# Nanobody design review: a bacterial DUF4411 family protein

Target, a bacterial DUF4411 family protein: MLYLIDANSIIDAKDLYYVIDRVPEFWEWLVHHGQAGRLKIPAENFEEISPGPDKKDPFYIWRKDAATAESLVLSEDADTTLVQHVLDRGYAKNLTDDELIIIGKDPFLIAYALSGKERVVVTSEKSKPKAQRKNRKIPDVCNDLGVRWITPFQLNIELDFKTNWKK

Starting nanobody (residues numbered sequentially, not by an antibody scheme): QVQLQESGGGLVQAGGSLRLSCAASGSIFSTNTMGWYRQAPGKQRELVAAIYKSGNTFYANSVKGRFTISRDNAANTVYLQMNSLKPEDTAVYYCNVVTSSDGDSSTAYWGQGTQVTVSS

This is the structural model for those sequences.
């Protein structure tokens, strides 16, 4: 089982749910499962996670730590045929350049999930089944393409996150 | 609960053909997308083929033109016709289906796998 996490799930964890000064255990837990090969962030999606401007910020330090990237970044090359398939079938054919900019790196995440057996997309995006083209949401694209997806909160359940997880 | 059972694997000479079947039990929800994956020893797992609710299909480049995915919705079964088999097609073949719940998560179901061995 490999969990592939979208950029927004990490950003929401950083900004809202698990501010690193208050819940450092979550960030250590991510690295732990990354080292074990259970959690990965595709390189394209990891690049979307800004460390922020303040080099003294604990999140900046975590994000820029070489051990973080070594543990969490998926070391695979994207299968460009699968990425194009995700765009065409999951979003739309003949997407414009402006539409591709709005979609961003989500097709890479989903293509990495299609590349292997028992891969799970982790996303905080909300399903909008009637959305079309560039406005398609990760859960709906995953459903159409037969990719399992879960929320970050379900991830915590499946990998048993607790603030005392080290004990 | 969905259970998947693959069958039709075996030993075949290069250039030969096999037809794999994946029978699903239980209800299949709105994502009637079913896929075939394979894993050879020492190789990465790969998606081989998929068939969508619409009947549209996907094939990996390595099998395009040789493999055909199809399904019988009345029998709740997906097939993989494998022609012009090569030793490189030797692998365990797995079928899957992914079902959704009301926008909170989805569940993947996998078969146990069936061995395909292509001798030269």

All structures and binding outcomes here were computed rather than measured.

Candidate 1. The binder's Phe58, in CDR2, was changed to Ser, and the predicted effect was negative. The ring had rested against Leu82 and His85 on a target helix, and without it the nanobody had no reliable placement. Serine was probably too small and polar to cover that surface. The starting design remained the baseline.

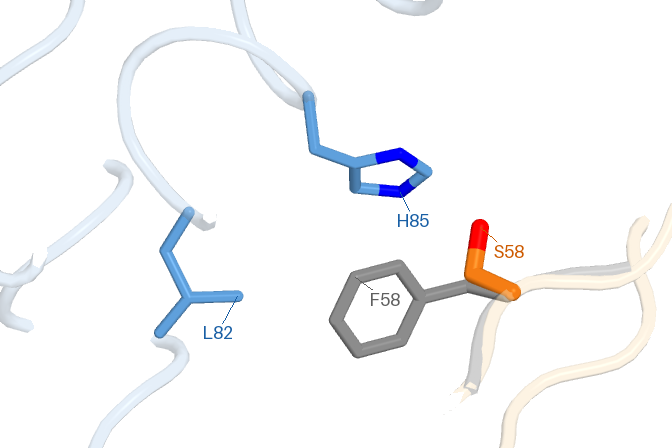
Phe58 to Ser, overlaid on the earlier pose near target Leu82 and His85, with the old side chain gray, the new one orange and target residues blue. Only one of the repeated predictions is pictured each time, with dashes for its possible hydrogen bonds; the description keeps to bonds found in a majority of the models.

Candidate 2. Thr31 to Asn in CDR1 came with Asp104 to Tyr and Ser105 to Gly in CDR3. The calculation favored the set. Asp104 had only grazed the target's Trp149 and Thr151, whereas Tyr104 made a backbone-to-backbone hydrogen bond with Thr151. Gly105 gave up serine's packing against target Ile150, and position 31 had no lasting contact in either form. Glycine's flexibility may have helped the neighboring backbone pair up, though the edits were not separated here. All three entered the baseline.

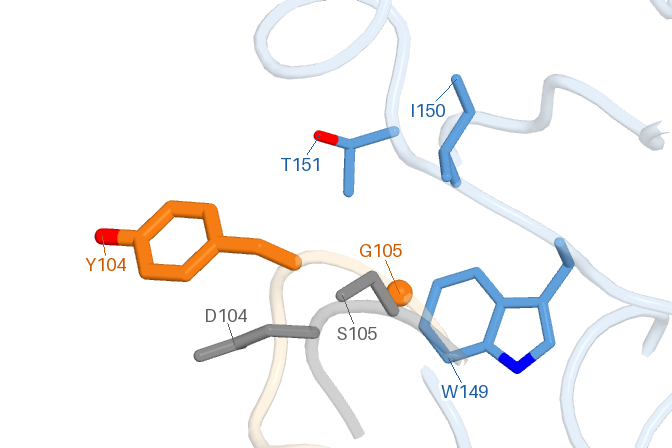
Asp104 to Tyr and Ser105 to Gly, beside target Trp149, Ile150 and Thr151.

Candidate 3. Asn56 to Tyr in CDR2, with Ser106 to Ile and Ala108 to Tyr in CDR3, was predicted to be very harmful. Asn56 had lain against the target's Arg89, and Ala108 against its Arg148. Ser106 had hydrogen-bonded through its backbone to target Arg148 and Trp149, and through its hydroxyl to the Trp149 backbone. The variant had no dependable pose. Added bulk or the missing hydroxyl could have been responsible, and the baseline was kept.

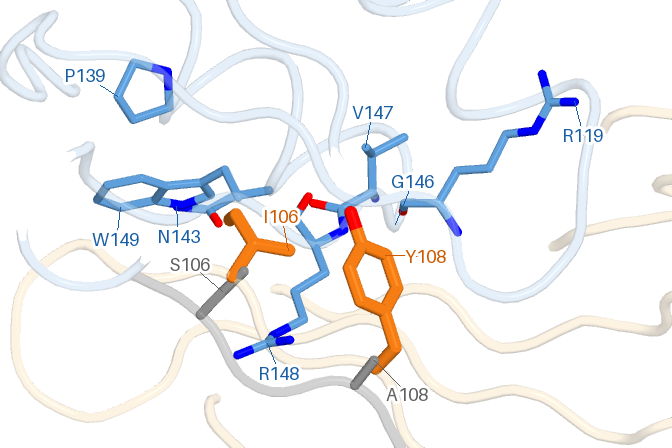
Ser106 to Ile and Ala108 to Tyr, overlaid on the earlier pose, with target residues including Val147, Arg148 and Trp149.

Candidate 4. Changing Thr33 to Asn in CDR1 was predicted to be harmless but no real help. Threonine had hydrogen-bonded to the backbone of target Asp144 and packed against Leu145 and Gly146. The longer amide reached the backbones of both Asn143 and Asp144 but left Leu145. Elsewhere, binder Asn61 and Ser100 gained hydrogen bonds to target Thr81 and Asn143, respectively, while binder Arg45 lost one to the target's Lys117 backbone. Gains and losses apparently balanced, and the edit was not adopted.

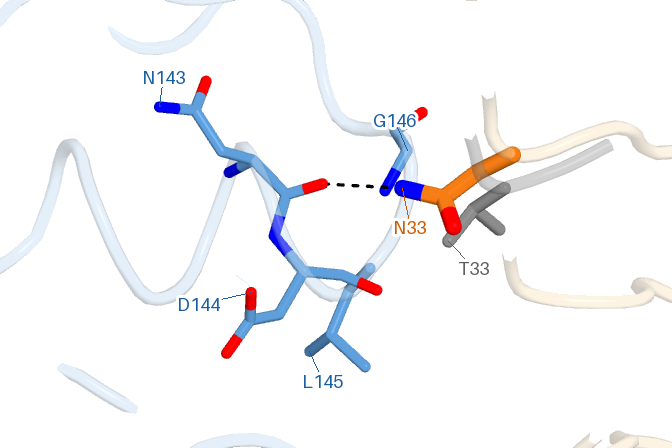
Thr33 to Asn, with target Asn143, Asp144, Leu145 and Gly146.

Candidate 5. This combined Thr57 to Leu in CDR2 with Tyr104 to His and Ser106 to Gln in CDR3. It was strongly disfavored by the calculation, and no convincing complex emerged. Thr57 had made no steady contact, and Tyr104 had bonded to target Thr151 through its backbone, which histidine could in principle also do. Suspicion therefore fell on the loss of Ser106's short hydroxyl link to target Trp149, although that edit was not isolated. The baseline stood.

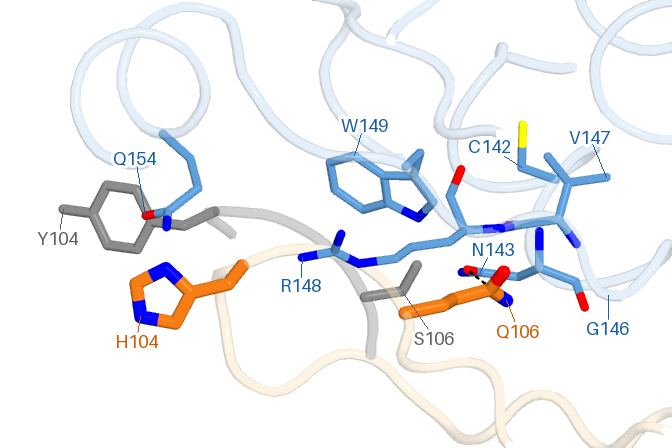
Ser106 to Gln and Tyr104 to His, with target residues including Arg148, Trp149 and Gln154.

Candidate 6. Gly105 to Leu, alone, had a strongly negative predicted effect. Glycine had only brushed the target's Trp149 and Ile150. Leucine might seem a good partner for those hydrophobic residues, yet the binding pose became uncertain. Position 105 lay between two binder residues whose backbones bonded to the target, so it may have needed flexibility or lacked room for a large side chain. Glycine stayed.

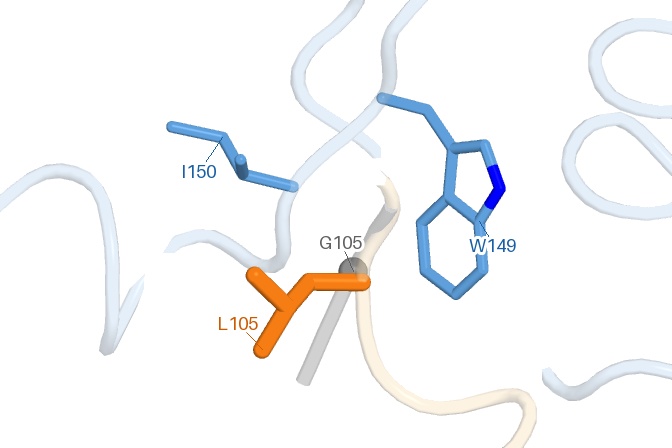
Gly105 to Leu, next to target Trp149 and Ile150.

Candidate 7. Phe58 to Leu, Tyr104 to Met and Gly105 to Asp were together predicted to be very harmful. The edits replaced the ring on target Leu82 and His85, changed the residue paired with target Thr151, and put a charge near target Trp149 and Ile150. No trustworthy pose remained. Positions 58 and 105 had each proved sensitive alone, so either could have accounted for this. None of the edits was retained.

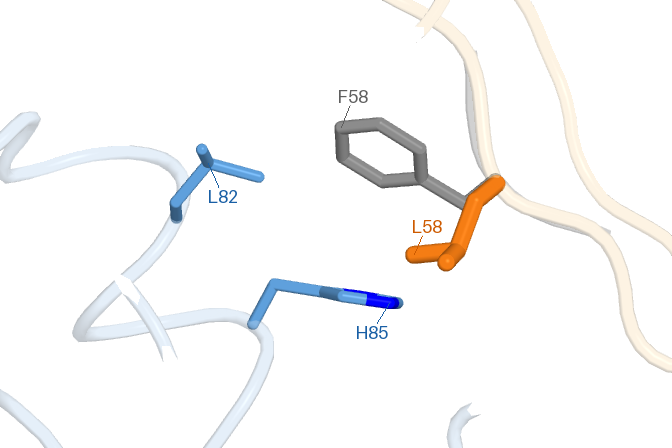
Phe58 to Leu, overlaid on the earlier pose near target Leu82 and His85.

Candidate 8. The single edit Ser106 to Glu was strongly disfavored by the calculation. A salt bridge with the target's nearby Arg148 was conceivable, but the nanobody could no longer be placed with confidence. Serine's hydroxyl could donate a hydrogen bond to the target's Trp149 backbone. A charged glutamate cannot donate one, and its length may also have disturbed the backbone pairing. The baseline kept Ser106.

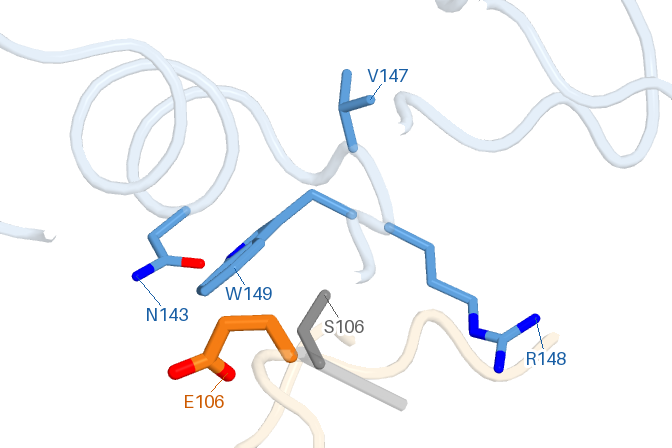
Ser106 to Glu, with target Asn143, Val147, Arg148 and Trp149.

Candidate 9. Phe58 to His was joined by two CDR3 edits, Asn96 to Leu and Gly105 to Thr. The predicted effect was sharply negative, with no settled pose. Histidine offered a smaller, more polar ring to target Leu82 and His85, and threonine added a branched side chain near target Trp149 and Ile150. Asn96 had scarcely reached target Gly146. The individual effects could not be separated, and the baseline was unchanged.

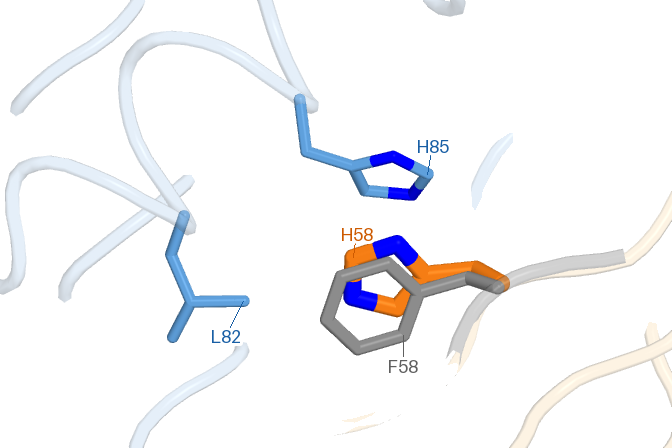
Phe58 to His, overlaid on the earlier pose near target Leu82 and His85.

Candidate 10. Lys53 to Asn and Asn56 to Asp in CDR2, with Gly103 to Glu in CDR3, were predicted to be helpful. Asp56 kept the packing against target Arg89 and added a salt bridge to it. Asn53 gave up lysine's salt bridge with target Asp144, and Glu103, like the glycine, only skimmed target Trp149 and Thr151. Binder Asn61 also gained a hydrogen bond to target Thr81. The new charge pair was a plausible source of the gain, but it was not tested alone. This became the baseline.

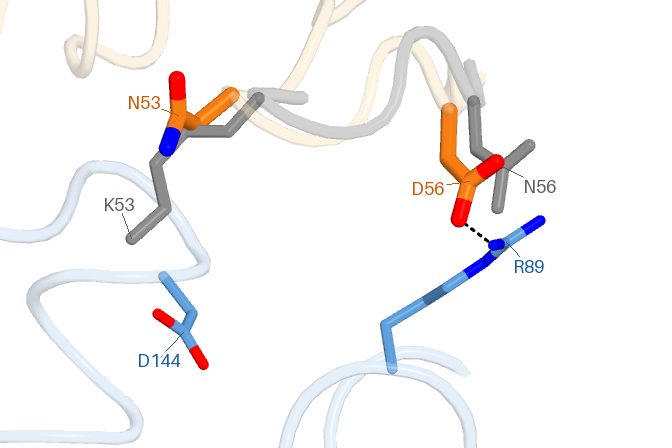
Asn56 to Asp and Lys53 to Asn, with target Arg89 and Asp144.

Candidate 11. Returning Gly105 to Ser had a negative predicted effect. Serine packed against target Ile150, where glycine had made only slight contact, and binder Val98, Tyr104 and Ser106 picked up packing on target Arg148, Thr151 and Trp149, respectively. However, binder Ser101 lost both its hydrogen bond to target Asn143 and its contact with Trp149. Even a small side chain seemed to shift the loop, at a cost the extra packing did not repay. Gly105 was retained.

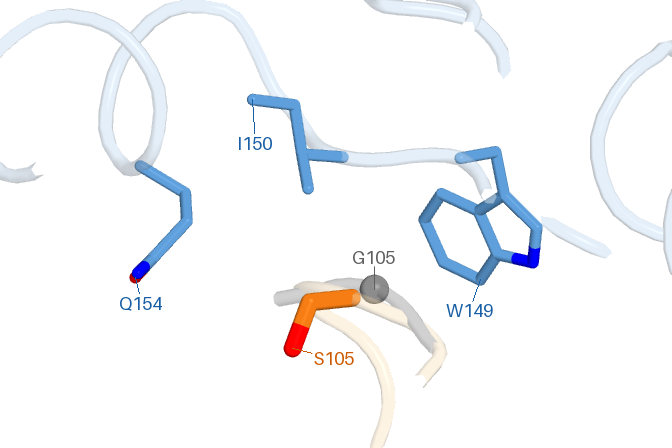
Gly105 to Ser, with target Trp149, Ile150 and Gln154.

Candidate 12. Thr33 to Asn was tried on the current baseline, and the calculation favored it. The backbone hydrogen bond moved from target Asp144 to Asn143, with packing kept on Gly146 and lost on Leu145. Binder Phe58 gained contact with target Thr81, and binder Val98 with target Arg148. The same edit had been neutral in candidate 4, so its value apparently depended on the edits adopted in candidate 10. Asn33 joined the baseline.

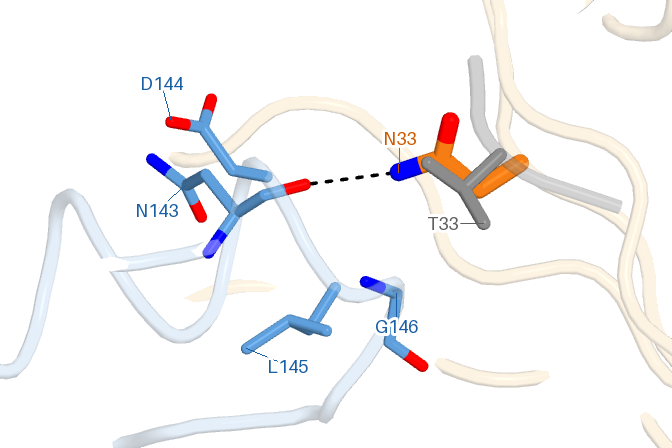
Thr33 to Asn, beside the target stretch from Asn143 to Gly146.

Candidate 13. Three CDR3 edits, Ser101 to Trp, Thr107 to Ser and Ala108 to Ile, were predicted to be very harmful. Ser101 had hydrogen-bonded to target Asn143 and lain against Trp149, while Ala108 packed on target Arg148 and Thr107 hardly reached it. The variant gave no credible pose. Two larger side chains may have crowded the loop, but no single edit could be blamed. The baseline was kept.

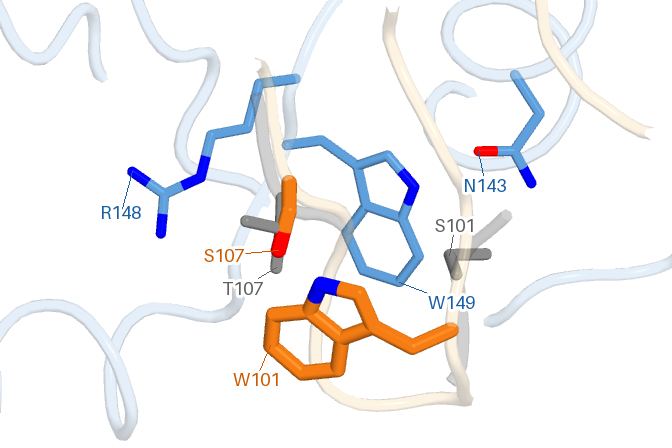
Ser101 to Trp and Thr107 to Ser, with target Asn143, Arg148 and Trp149.

Candidate 14. The calculation strongly disfavored the combination of Tyr52 to Thr and Asp56 to Asn in CDR2 with Ser101 to Glu. Tyr52 had hydrogen-bonded to target His85 and packed against His85, Arg89 and Leu145, a span threonine was unlikely to cover. The other edits removed the charge paired with target Arg89 and the hydroxyl bonded to target Asn143. With all three contacts altered, the pose was unresolved and the set was dropped.

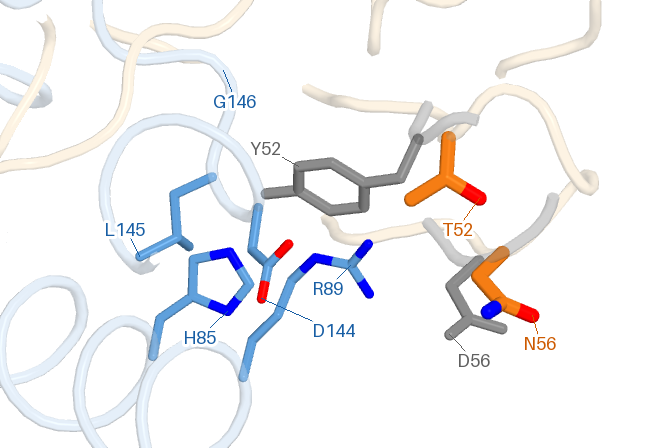
Tyr52 to Thr and Asp56 to Asn, overlaid on the earlier pose, with target residues including His85, Arg89 and Leu145.

Candidate 15. Ala108 to Gln was predicted to be harmful. Glutamine still packed against target Arg148, but binder Val98 lost its own contact with that arginine. The longer side chain gained no hydrogen bond and may have disturbed how Arg148 sat against CDR3. Alanine remained in the baseline.

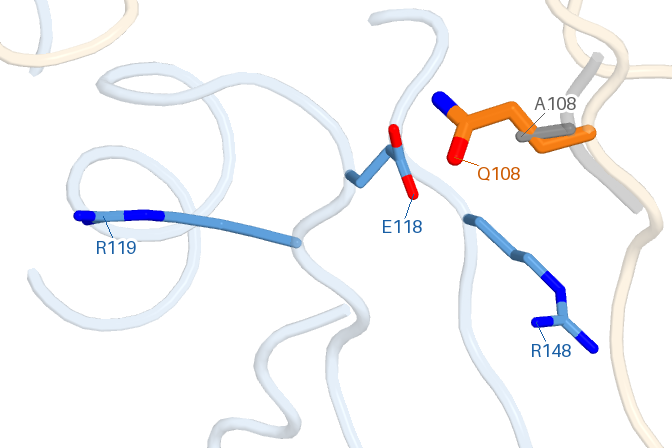
Ala108 to Gln, with target Glu118, Arg119 and Arg148.

Candidate 16. For Ser54 to Gly in CDR2, made with Ser106 to Thr and Ala108 to Ile, the predicted effect was strongly negative. Thr106 preserved serine's hydrogen bonds to target Arg148 and Trp149 and added packing on Trp149, and Ile108 still lay against Arg148. Only position 54's slight touch on target Arg89 and binder Phe58's contact with target Thr81 disappeared. These small changes did not explain so large a drop. The baseline stood.

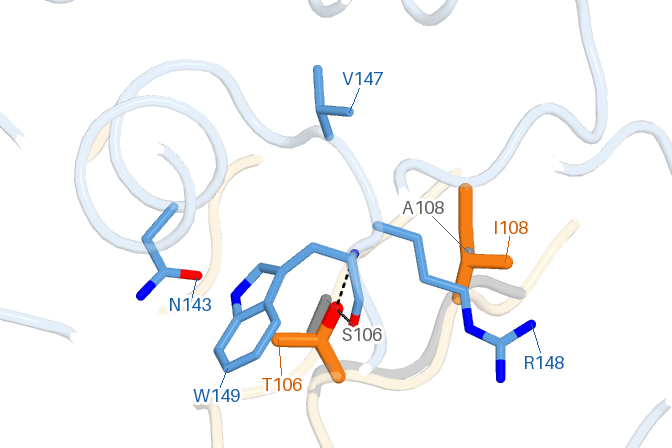
Ser106 to Thr and Ala108 to Ile, with target Asn143, Val147, Arg148 and Trp149.

Candidate 17. Phe58 to Met, Tyr104 to Ile and Gly105 to Asn were predicted to be very harmful as a group, leaving no reliable pose. A flexible chain replaced the ring that had covered target Thr81, Leu82 and His85. The other edits put a branched residue at the backbone link to target Thr151 and a side chain near target Trp149 and Ile150. The result fitted the earlier sensitivity of positions 58 and 105 without distinguishing between them, and the edits were discarded.

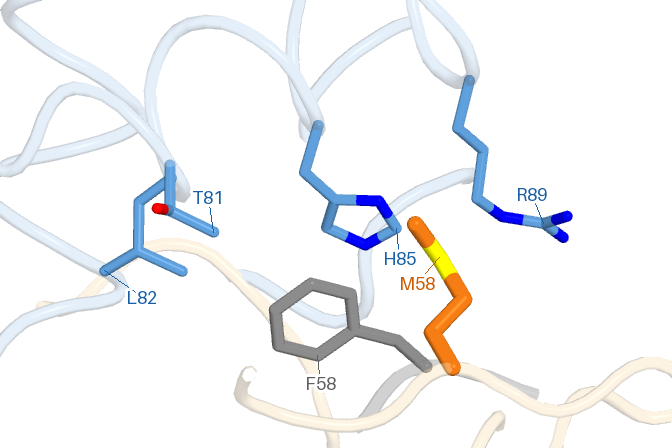
Phe58 to Met, overlaid on the earlier pose near target Thr81, Leu82, His85 and Arg89.

The best design overall was candidate 12: QVQLQESGGGLVQAGGSLRLSCAASGSIFSNNNMGWYRQAPGKQRELVAAIYNSGDTFYANSVKGRFTISRDNAANTVYLQMNSLKPEDTAVYYCNVVTSSDEYGSTAYWGQGTQVTVSS

It carried Thr31 to Asn, Thr33 to Asn, Lys53 to Asn, Asn56 to Asp, Gly103 to Glu, Asp104 to Tyr and Ser105 to Gly. The calculation favored it far above the start, although confidence in its modelled interface was only moderate.

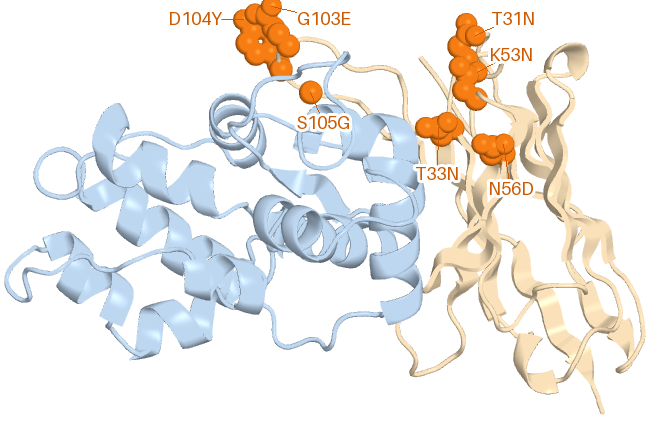
The whole final complex, with the target pale blue, the binder pale orange and the side chains that differ from the start as orange spheres.

On the target helix bearing Thr81, Leu82, His85 and Arg89, the predictions favored a binder with aromatic cover and a complementary charge. Phe58 had the clearest support, since every candidate replacing it fared worse, including one single edit. Tyr52 against target His85 and Asp56 against target Arg89 also suited this surface, though neither was tested alone. Binder Asn61 added a hydrogen bond to target Thr81.

Along the target stretch from Asn143 to Thr151, the predictions favored backbone pairing and mostly small side chains. The binder's Ser106 supplied a short hydrogen-bond donor, Gly105 left the loop unencumbered, and Ala108 shared target Arg148 with Val98. Tyr104 bonded to target Thr151 through its backbone, so the need for its ring was not established. Binder Ser101 and Asn33 offered polar groups to target Asn143, with Asn33 helping only in the later background.

Framework residues Tyr37, Arg45, Tyr94 and Trp110 covered the target's Gly116 to Glu118 loop and were never edited, leaving binder Arg45 close to the like charge of target Lys117. The changes the predictions argued against most directly were removing the ring at binder position 58, adding a side chain at 105, placing a long acidic residue at 106 and lengthening the side chain at 108.